The target is a DUF1642 domain-containing protein from Enterococcus.

Target sequence: MNKQDKKKLTKHIELNQHMTEISMFGRTAVVDVVPSDRLIDLIDELASPVKVPKFVGELLDYYRNSTDVDLLALLICFKDWYFRKDKLSENEEAIDWLVRHPEKFMKAWLDGYEVEEEPKWVVKIEDNGSAYFVDFFDELQPHLVYGLSGEVMRFDSEDKANAIVTLIECGTVEKV

Starting minibinder sequence: SRRRRRRLQRRVLRELYPLVVDFMEFFQELYERGGGDEEEEEEDEEIFDEALDDLQEEFRERLREAQ

Structure prediction before any mutation:
């Protein structure tokens, strides 16, 4: 556990501890307590790998897996990108994200990261059960299946799923 | 070995965690403010370079002490 994690835990305890009385065999004692469920939630959060967008993960994979690249080399790239005003850099989005999230950046670099799954949407048709859109048969006939199986089409944007609802004139968009 | 060197560097970076975060927060403020005229950009770059040099020297010093 690093010093920042220790500071977060210490701060949580300081903000959430309170005094209470406990009785034991006819005796009363005043003790300081912290709600255990909230403390456990914080410990689980701190132990979890940081989640980063896919484009950030690709940048981090490149620099962390390169031969002699260290963190300072990446910081020099941030400088070159910013002061040289190179707007055609394919890393611009990832650098912007990392600059806006310094603690997540350091945790990802030191402890590793997971790529955050992009939300997906499906088209659901409620008719005496839940049917889901798969694709079109010939002549734009909708192919539906009951149950959210792996063959159900998953859209990477809500707008694309809404376009299907508009086209088939029924159903709703559901986030999965 | 290369693996041993990377482990040592990572340990030192953990000790420098607050300093690197402070540097990144400084850069974030500079980035969000946007550019100014040519003279302001030169001054900002000099300040950036000085801060990075200070961080780099601190990293190298602690790396030597850890060996």
């Amino acid at each position: 556990m690093n010093k920042q994690d220790k500071k977060k835990l210490t701060k949580h305890i300081e903000l959430n501890q309170h005094m209470t009385e406990i009785s034991m065999f006819g005796r009363t004692a005043v003790v300081d307590v912290v709600p255990s469920d909230r403390l456990i939630d914080l410990i689980d959060e701190l132990a979890s790998p940081v989640k980063v967008p896919k484009f950030v993960g690709e940048l981090l994979d490149y620099y962390r897996n390169s031969t002699d690249v260290d963190l300072l080399a990446l910081l020099i790239c941030f400088k070159d990108w910013y002061f040289r005003k190179d707007k055609l850099s394919e890393n611009e989005e990832a650098i912007d994200w990392l600059v806006r999230h310094p603690e997540k950046f350091m945790k990802a670099w030191l402890d590793g990261y997971e790529v955050e799954e992009e939300p997906k949407w499906v088209v659901k048709i409620e008719d005496n059960g839940s049917a889901y859109f798969v694709d079109f048969f010939d002549e734009l006939q909708p192919h539906l299946v009951y149950g959210l199986s792996g063959e159900v089409m998953r859209f990477d944007s809500e707008d694309k799923a809404n376009a299907i609802v508009t086209l088939i004139e029924c159903g709703t968009v559901e986030k999965v | 070995s290369r693996r041993r060197r990377r482990r040592l560097q990572r340990r030192v970076l953990r000790e420098l965690y607050p300093l690197v975060v402070d540097f990144m927060e400084f850069f974030q403020e500079l980035y969000e403010r946007g550019g100014g005229d040519e003279e302001e950009e030169e001054e900002d770059e000099e300040i950036f370079d000085e801060a990075l040099d200070d961080l780099q020297e601190e990293f190298r010093e602690r790396l030597r002490e850890a060996q």

All structures and binding outcomes here are predictions from a computer model of the interface, not measurements.

Trial 1 makes two replacements in the binder, F to W at position 27 in helix 1 and F to E at position 48 in helix 2. It comes out behind the starting design in the prediction, so the start remains the baseline. Binder F27 lies against target F78, Y82 and V99, and binder F48 against target K79 and F83. The variant cannot be placed reliably. A bulkier ring or a charge beside this aromatic patch could each be responsible.

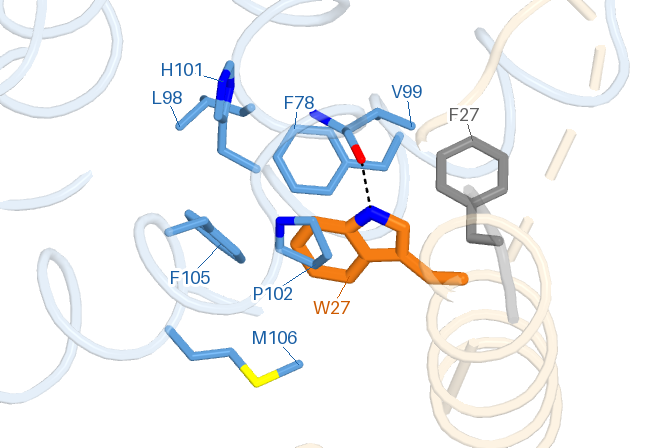
F to W at binder position 27 near target F78, V99 and P102, with the old side chain gray, the new one orange and target residues blue. Dashes in these pictures mark polar contacts in a single prediction; the text counts only contacts that most of the models share.

Trial 2 changes R to P at position 2 and R to Y at position 10, both in helix 1. The prediction is level with the baseline, and neither is kept. Binder P2 gives up a salt bridge to target D68, which binder R5 takes over. Binder Y10 removes a positive charge near target R64 and rests on target W109 and L110. These exchanges may offset each other or simply matter little.

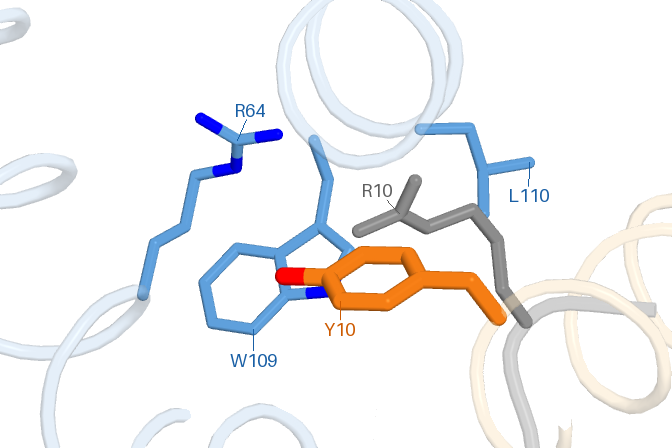
R to Y at binder position 10, with target R64, W109 and L110.

Trial 3 combines R to I at position 14 with M to K at position 24. The pair is computed to be strongly unfavorable and is dropped. Binder R14 forms a salt bridge with target D111, leans on target L110 and hydrogen-bonds to its backbone. Binder M24 sits among target F78, V99, P102 and F105. No dependable structure emerges, but both replacements look costly: isoleucine cannot make arginine's polar contacts, and lysine brings a charge to a hydrophobic pocket.

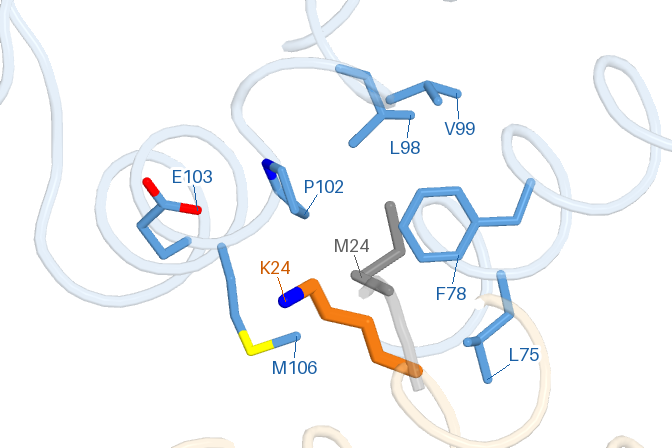
M to K at binder position 24, with target L75, F78, V99 and P102.

Trial 4 changes Y to F at position 31, late in helix 1, and E to M at position 41, early in helix 2. The computed effect is neutral, and the baseline stands. Binder F31 loses the hydrogen bond to target D96 but still packs there and on W81, Y82 and V99, adding R100. Binder M41 trades a salt bridge with target K85 for contact with Y82 and F83. Either the polar links are dispensable or the new packing compensates.

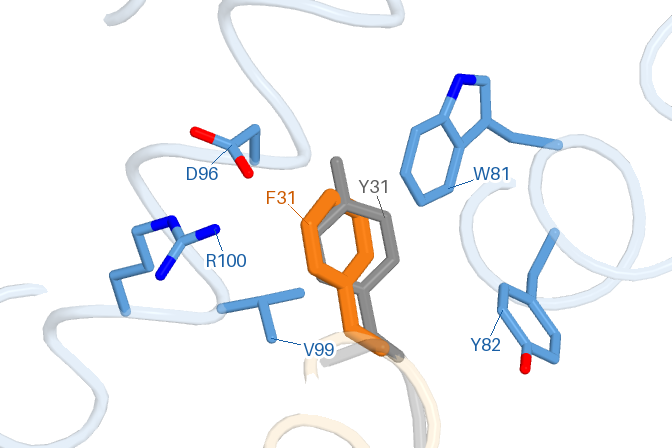
Y to F at binder position 31, with target W81, Y82, D96 and V99.

Trial 5 pairs R to S at position 2 with M to Y at position 24. This design falls behind in the prediction and is set aside. Its placement is too uncertain to read new contacts. Serine cannot keep the salt bridge to target D68, and a rigid, polar-tipped tyrosine may fit poorly between target F78, V99, P102 and F105, though the two effects are not separated.

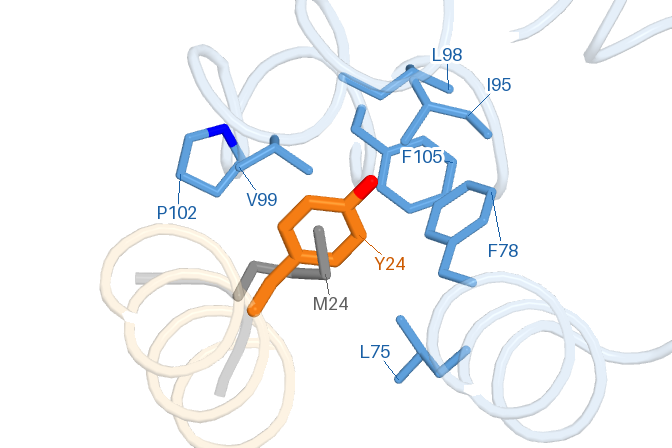
M to Y at binder position 24, with target F78, V99, P102 and F105.

Trial 6 changes Y to F at position 17 and M to I at position 24. It comes out ahead in the prediction and becomes the baseline. Binder F17 keeps tyrosine's contacts with target Q4, M106 and L110 and adds E103 and K107. Binder I24 keeps methionine's partners and also reaches target L75. Broader nonpolar packing along helix 1 plausibly outweighs the hydrogen bonds lost to target Y82 and D96, but neither replacement can be credited alone.

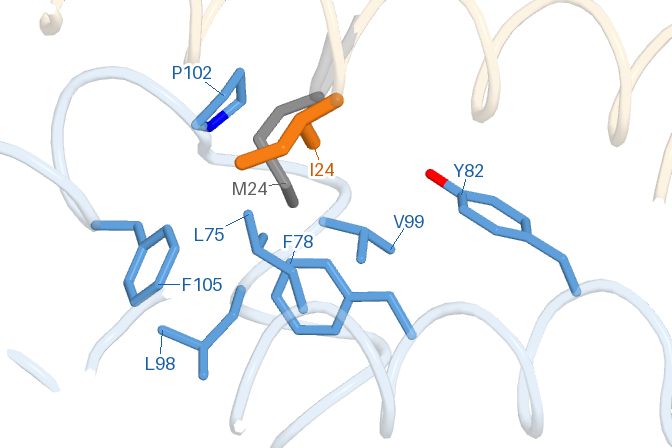
M to I at binder position 24, with target L75, F78, P102 and F105.

Trial 7 introduces V to T at position 21 and I to L at position 24. The combination is computed to be unfavorable and is not kept. Binder V21 touches target P102, E103 and M106, whereas T21 retains only P102. Binder L24 loses target L75 and V99 while holding F78, P102 and F105. Threonine puts a hydroxyl where valine has a methyl, which may suit this largely nonpolar surface less well.

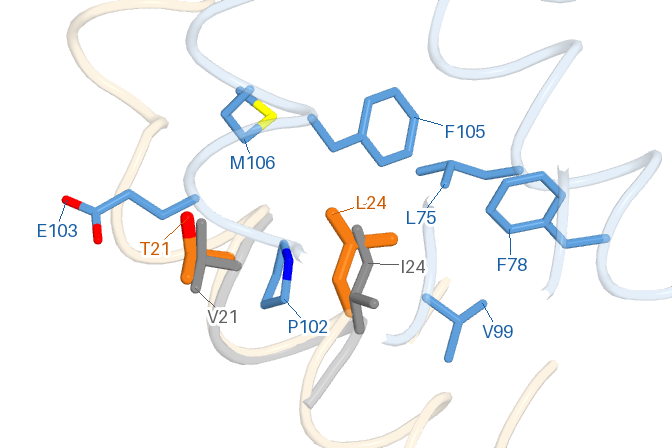
V to T at binder position 21 and I to L at position 24, with target F78, P102, E103 and M106.

Trial 8 changes L to K at position 13 and D to S at position 49. The prediction puts it far behind, leaving the baseline in place. Binder L13 rests on target L71 and L110, and binder D49 pairs with target K79. The variant yields no trustworthy arrangement, so the explanation is inferred: a charge between two leucines, a missing salt bridge on helix 2, or both.

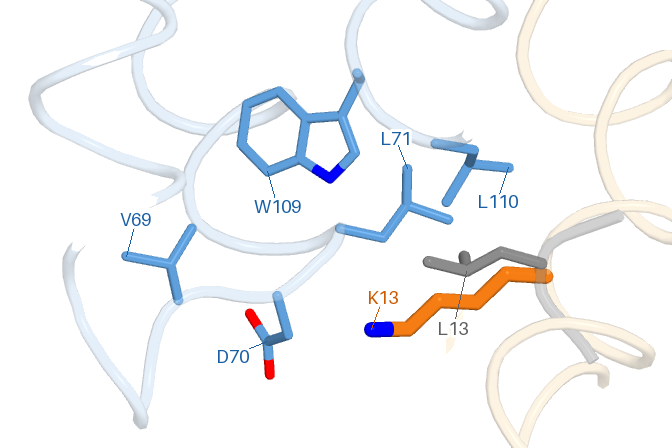
L to K at binder position 13, with target L71, W109 and L110.

Trial 9 makes the replacements E to D at position 32 and F to M at position 48. They are computed to be favorable, and both carry forward. Binder D32 preserves the salt bridge to target R100. Binder M48 holds target K79 and F83 but gives up F78 and Y82. Nearby, binder F27 gains target K79 and V99, and the backbone of binder L30 regains its hydrogen bond to target Y82. Flexible methionine may let its neighbors settle, although other packing is lost and the contacts do not clearly explain the gain.

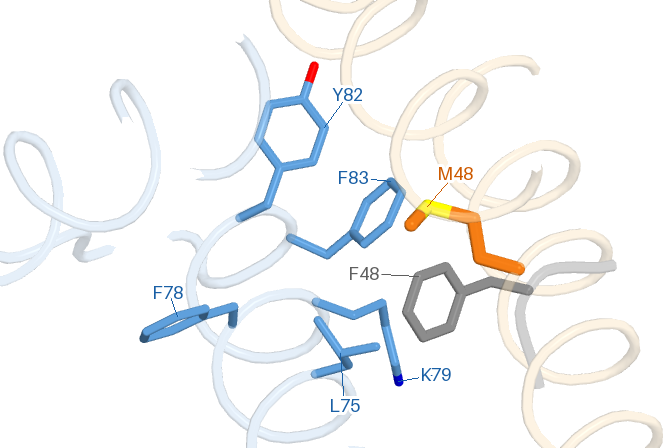
F to M at binder position 48, with target F78, K79, Y82 and F83.

Trial 10 changes L to I at position 52 and L to F at position 55, both in helix 2. The result trails the baseline in the prediction and is dropped. Binder I52 adds target L72 and L75 to its existing partners I76 and K79, while binder F55, like the leucine before it, only grazes the target. Helix 1 gains some contacts but loses others with target K107, L75 and K79. The new shapes may disturb its seating, though the evidence is mixed.

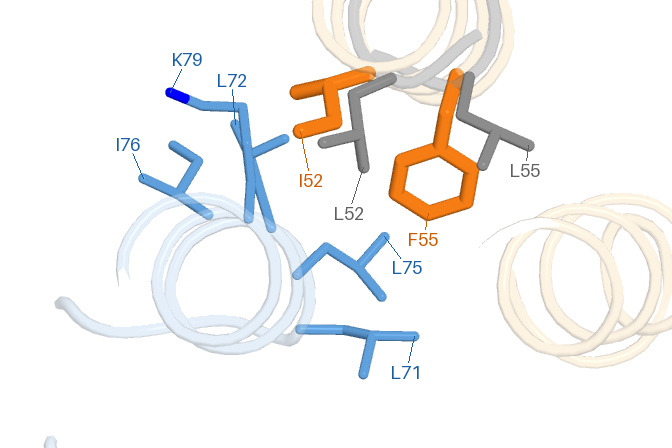
L to I at binder position 52 and L to F at position 55, with target L72, L75, I76 and K79.

Trial 11 makes a single replacement, Y to R at position 31. It comes out far behind in the prediction, and the baseline keeps tyrosine. Binder Y31 covers target Y82, I95, D96 and V99. The arginine instead lies along target W81 and Y82, making a backbone hydrogen bond to Y82 but bringing its charge close to target R84. In this orientation it finds no acidic partner, so repulsion and lost packing are likely causes.

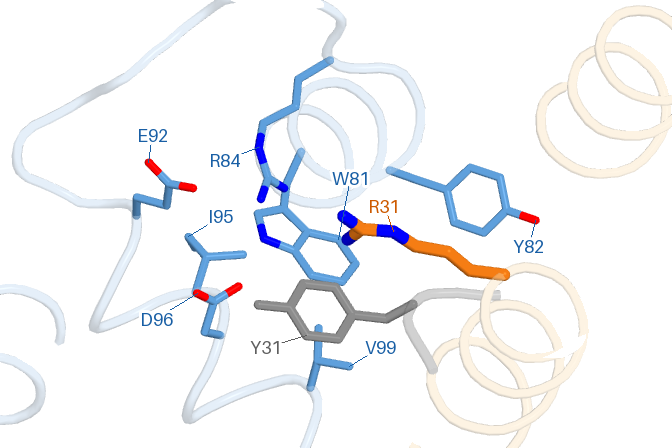
Y to R at binder position 31, with target W81, Y82, R84 and D96.

Trial 12 changes Y to N at position 31 and E to R at position 41. The computed effect is unfavorable, and neither is retained. Binder N31 reaches only target Y82, leaving I95, D96 and V99 behind. Binder R41 swaps the salt bridge with target K85 for a hydrogen bond to the backbone of target Y82. Asparagine seems too short to span this site, and the charge reversal may add to the cost.

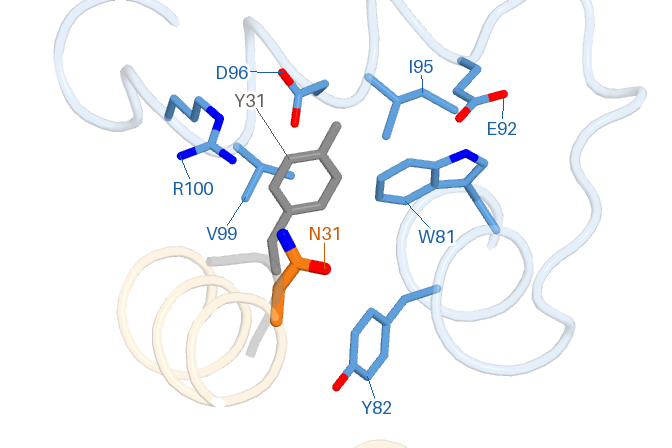
Y to N at binder position 31, with target Y82, I95, D96 and V99.

Trial 13 combines F to M at position 27 with D to M at position 49. The design lands behind in the prediction and is discarded. Binder M27 keeps target F78 and V99 but loses K79 and Y82, while binder M49 touches target K79 without pairing with its charge. Binder Y31 also slips off target D96 and V99. The loss of the ring's broad face, the salt bridge or both could account for this.

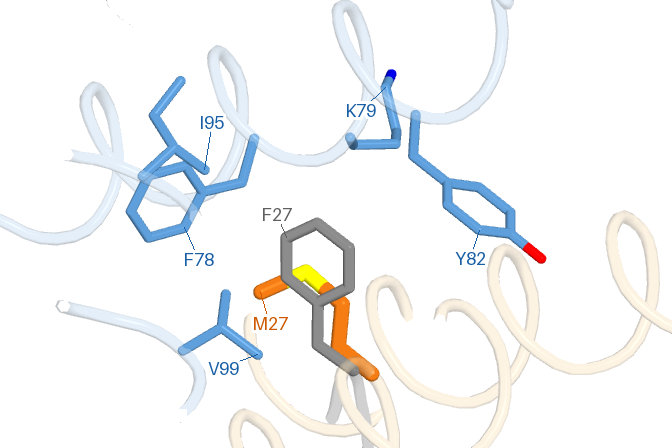
F to M at binder position 27, with target F78, K79, Y82 and V99.

Trial 14 changes F to I at position 17 and D to Q at position 49. It is computed to be unfavorable, so the baseline holds. Binder I17 retains target M106 and L110 but no longer reaches Q4, E103 or K107. Binder Q49 offers target K79 a neutral hydrogen bond in place of a salt bridge. Both replacements appear to thin out an existing interaction.

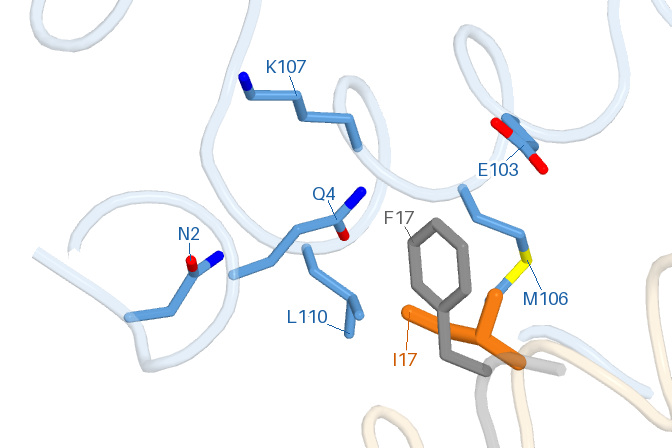
F to I at binder position 17, with target Q4, E103, M106, K107 and L110.

Trial 15 tests I to L at position 24 on its own. Leucine comes out ahead in the prediction and joins the baseline. In this background, binder I24 touches target L75, L98 and P102, whereas L24 meets target P102 and F105, and binder L52 picks up target L75. Leucine's branch lies farther from the backbone, which generally suits a helix and may fit this pocket better. This points toward threonine as the liability in trial 7, although binder positions 32 and 48 have changed since.

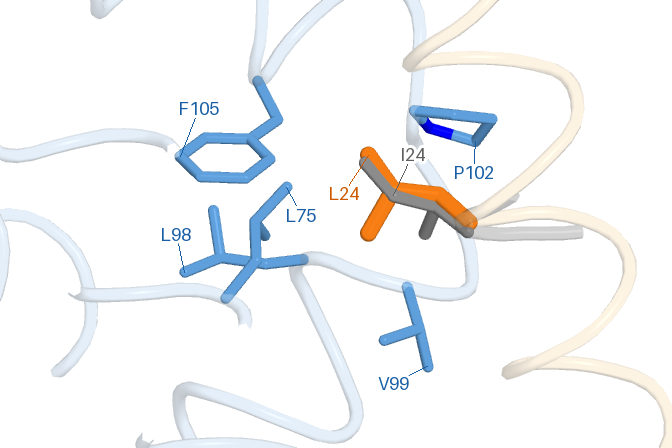
I to L at binder position 24, with target L75, L98, P102 and F105.

Trial 16 introduces V to Y at position 20 and L to W at position 24. The pair is computed to be strongly unfavorable and is not kept. Binder Y20 adds target L71 and L75 to M106, and binder W24 adds target L75, F78 and V99. However, binder V21 loses target P102, and binder F59 loses target L72. The large rings touch more of the surface but may wedge the binder out of its seat.

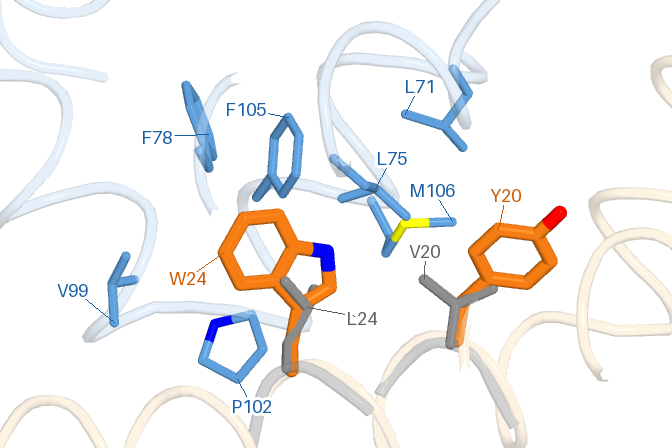
V to Y at binder position 20 and L to W at position 24, with the old binder overlaid on the new pose beside target L71, L75, F78 and M106.

Trial 17 changes Q to V at position 9 and R to L at position 10. The prediction is essentially unchanged, and the baseline stays. Neither residue at binder position 9 makes lasting contact, and binder L10 only brushes target L110. Removing binder R10 takes one positive charge away from target R64, but binder R6 now lies close to it, perhaps cancelling any relief.

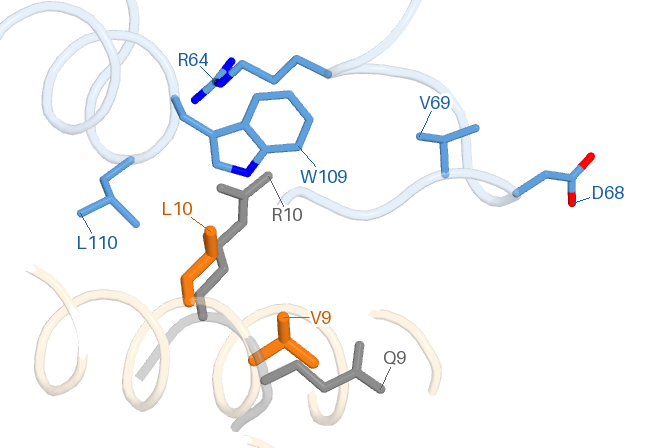
Q to V at binder position 9 and R to L at position 10, with target R64, D68, W109 and L110.

Trial 18 pairs Q to R at position 28 with Y to R at position 31. Together they come out ahead in the prediction and enter the baseline. Binder R28 lies against target V99 and R100, as glutamine does. Binder R31 keeps target Y82 and exchanges tyrosine's other packing for salt bridges with target E92 and D96. Reaching these acids, rather than sitting near target R84, probably explains the contrast with trial 11. Binder positions 24 and 28 both differ from that trial, so the cause of the new orientation is not isolated.

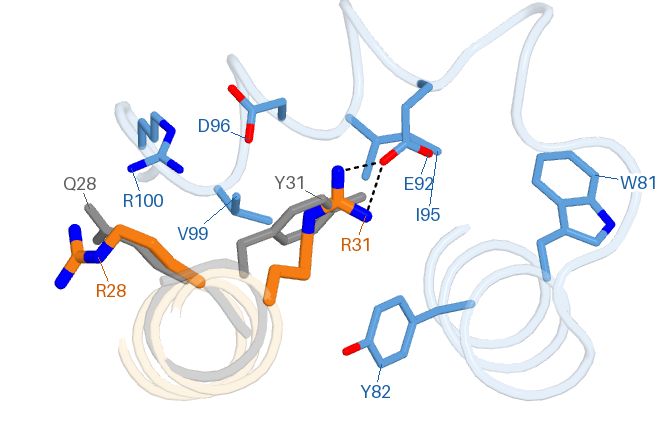
Q to R at binder position 28 and Y to R at position 31, with target Y82, E92, D96, V99 and R100.

The design from trial 18 is the best overall, far ahead of the start in the prediction and with a confidently modelled interface. It carries Y to F at position 17, M to L at position 24, Q to R at position 28, Y to R at position 31, E to D at position 32 and F to M at position 48.

Final sequence: SRRRRRRLQRRVLRELFPLVVDFLEFFRELRDRGGGDEEEEEEDEEIMDEALDDLQEEFRERLREAQ

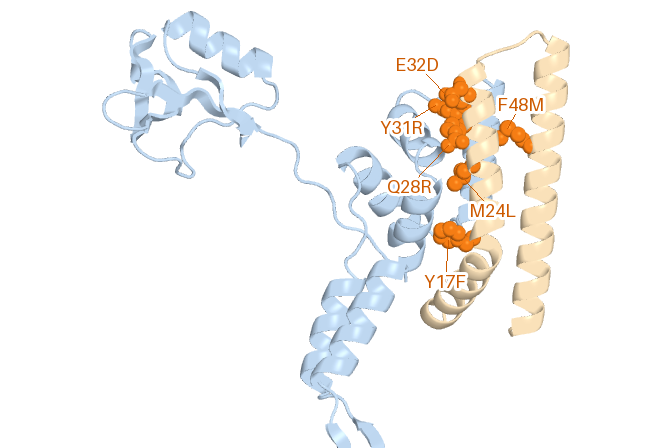
The whole final complex, with the target pale blue, the binder pale orange and side chains that differ from the start as orange spheres.

The predictions favor a binder whose first helix lays a hydrophobic stripe along the target. Binder L13 meets target L71 and L110, binder F17 spreads over target E103, M106, K107 and L110, and binder F27 covers target F78, Y82 and V99. Between them, the favored residues are small valines at positions 20 and 21 and a medium aliphatic side chain at position 24, facing target P102. Leucine there is the only gain isolated by a single replacement. Helix 2 supports the stripe with M48 and L52, which lie over target I76, K79 and F83.

Around this core, the predictions favor complementary charges: binder R14 for target D111, an acid at position 32 for target R100, and acids at positions 45 and 49 for target K79. These preferences rest on modelled contacts and paired replacements, so they are less certain. Binder position 31 appears to need a long side chain, either an aromatic spanning target Y82 and V99 or an arginine that reaches target E92 and D96, as it does alongside binder L24 and R28.

The designs that fare poorly in the prediction suggest avoiding lysine or other polar groups within the stripe, large rings at positions 20 and 24, smaller substitutes for the phenylalanines at 17 and 27, loss of the acid at 49, and an unpaired arginine near target R84. Replacements at positions 2, 9 and 10 offer no computed gain, and added contact seems to help only when the side chain's size, shape and charge suit the site.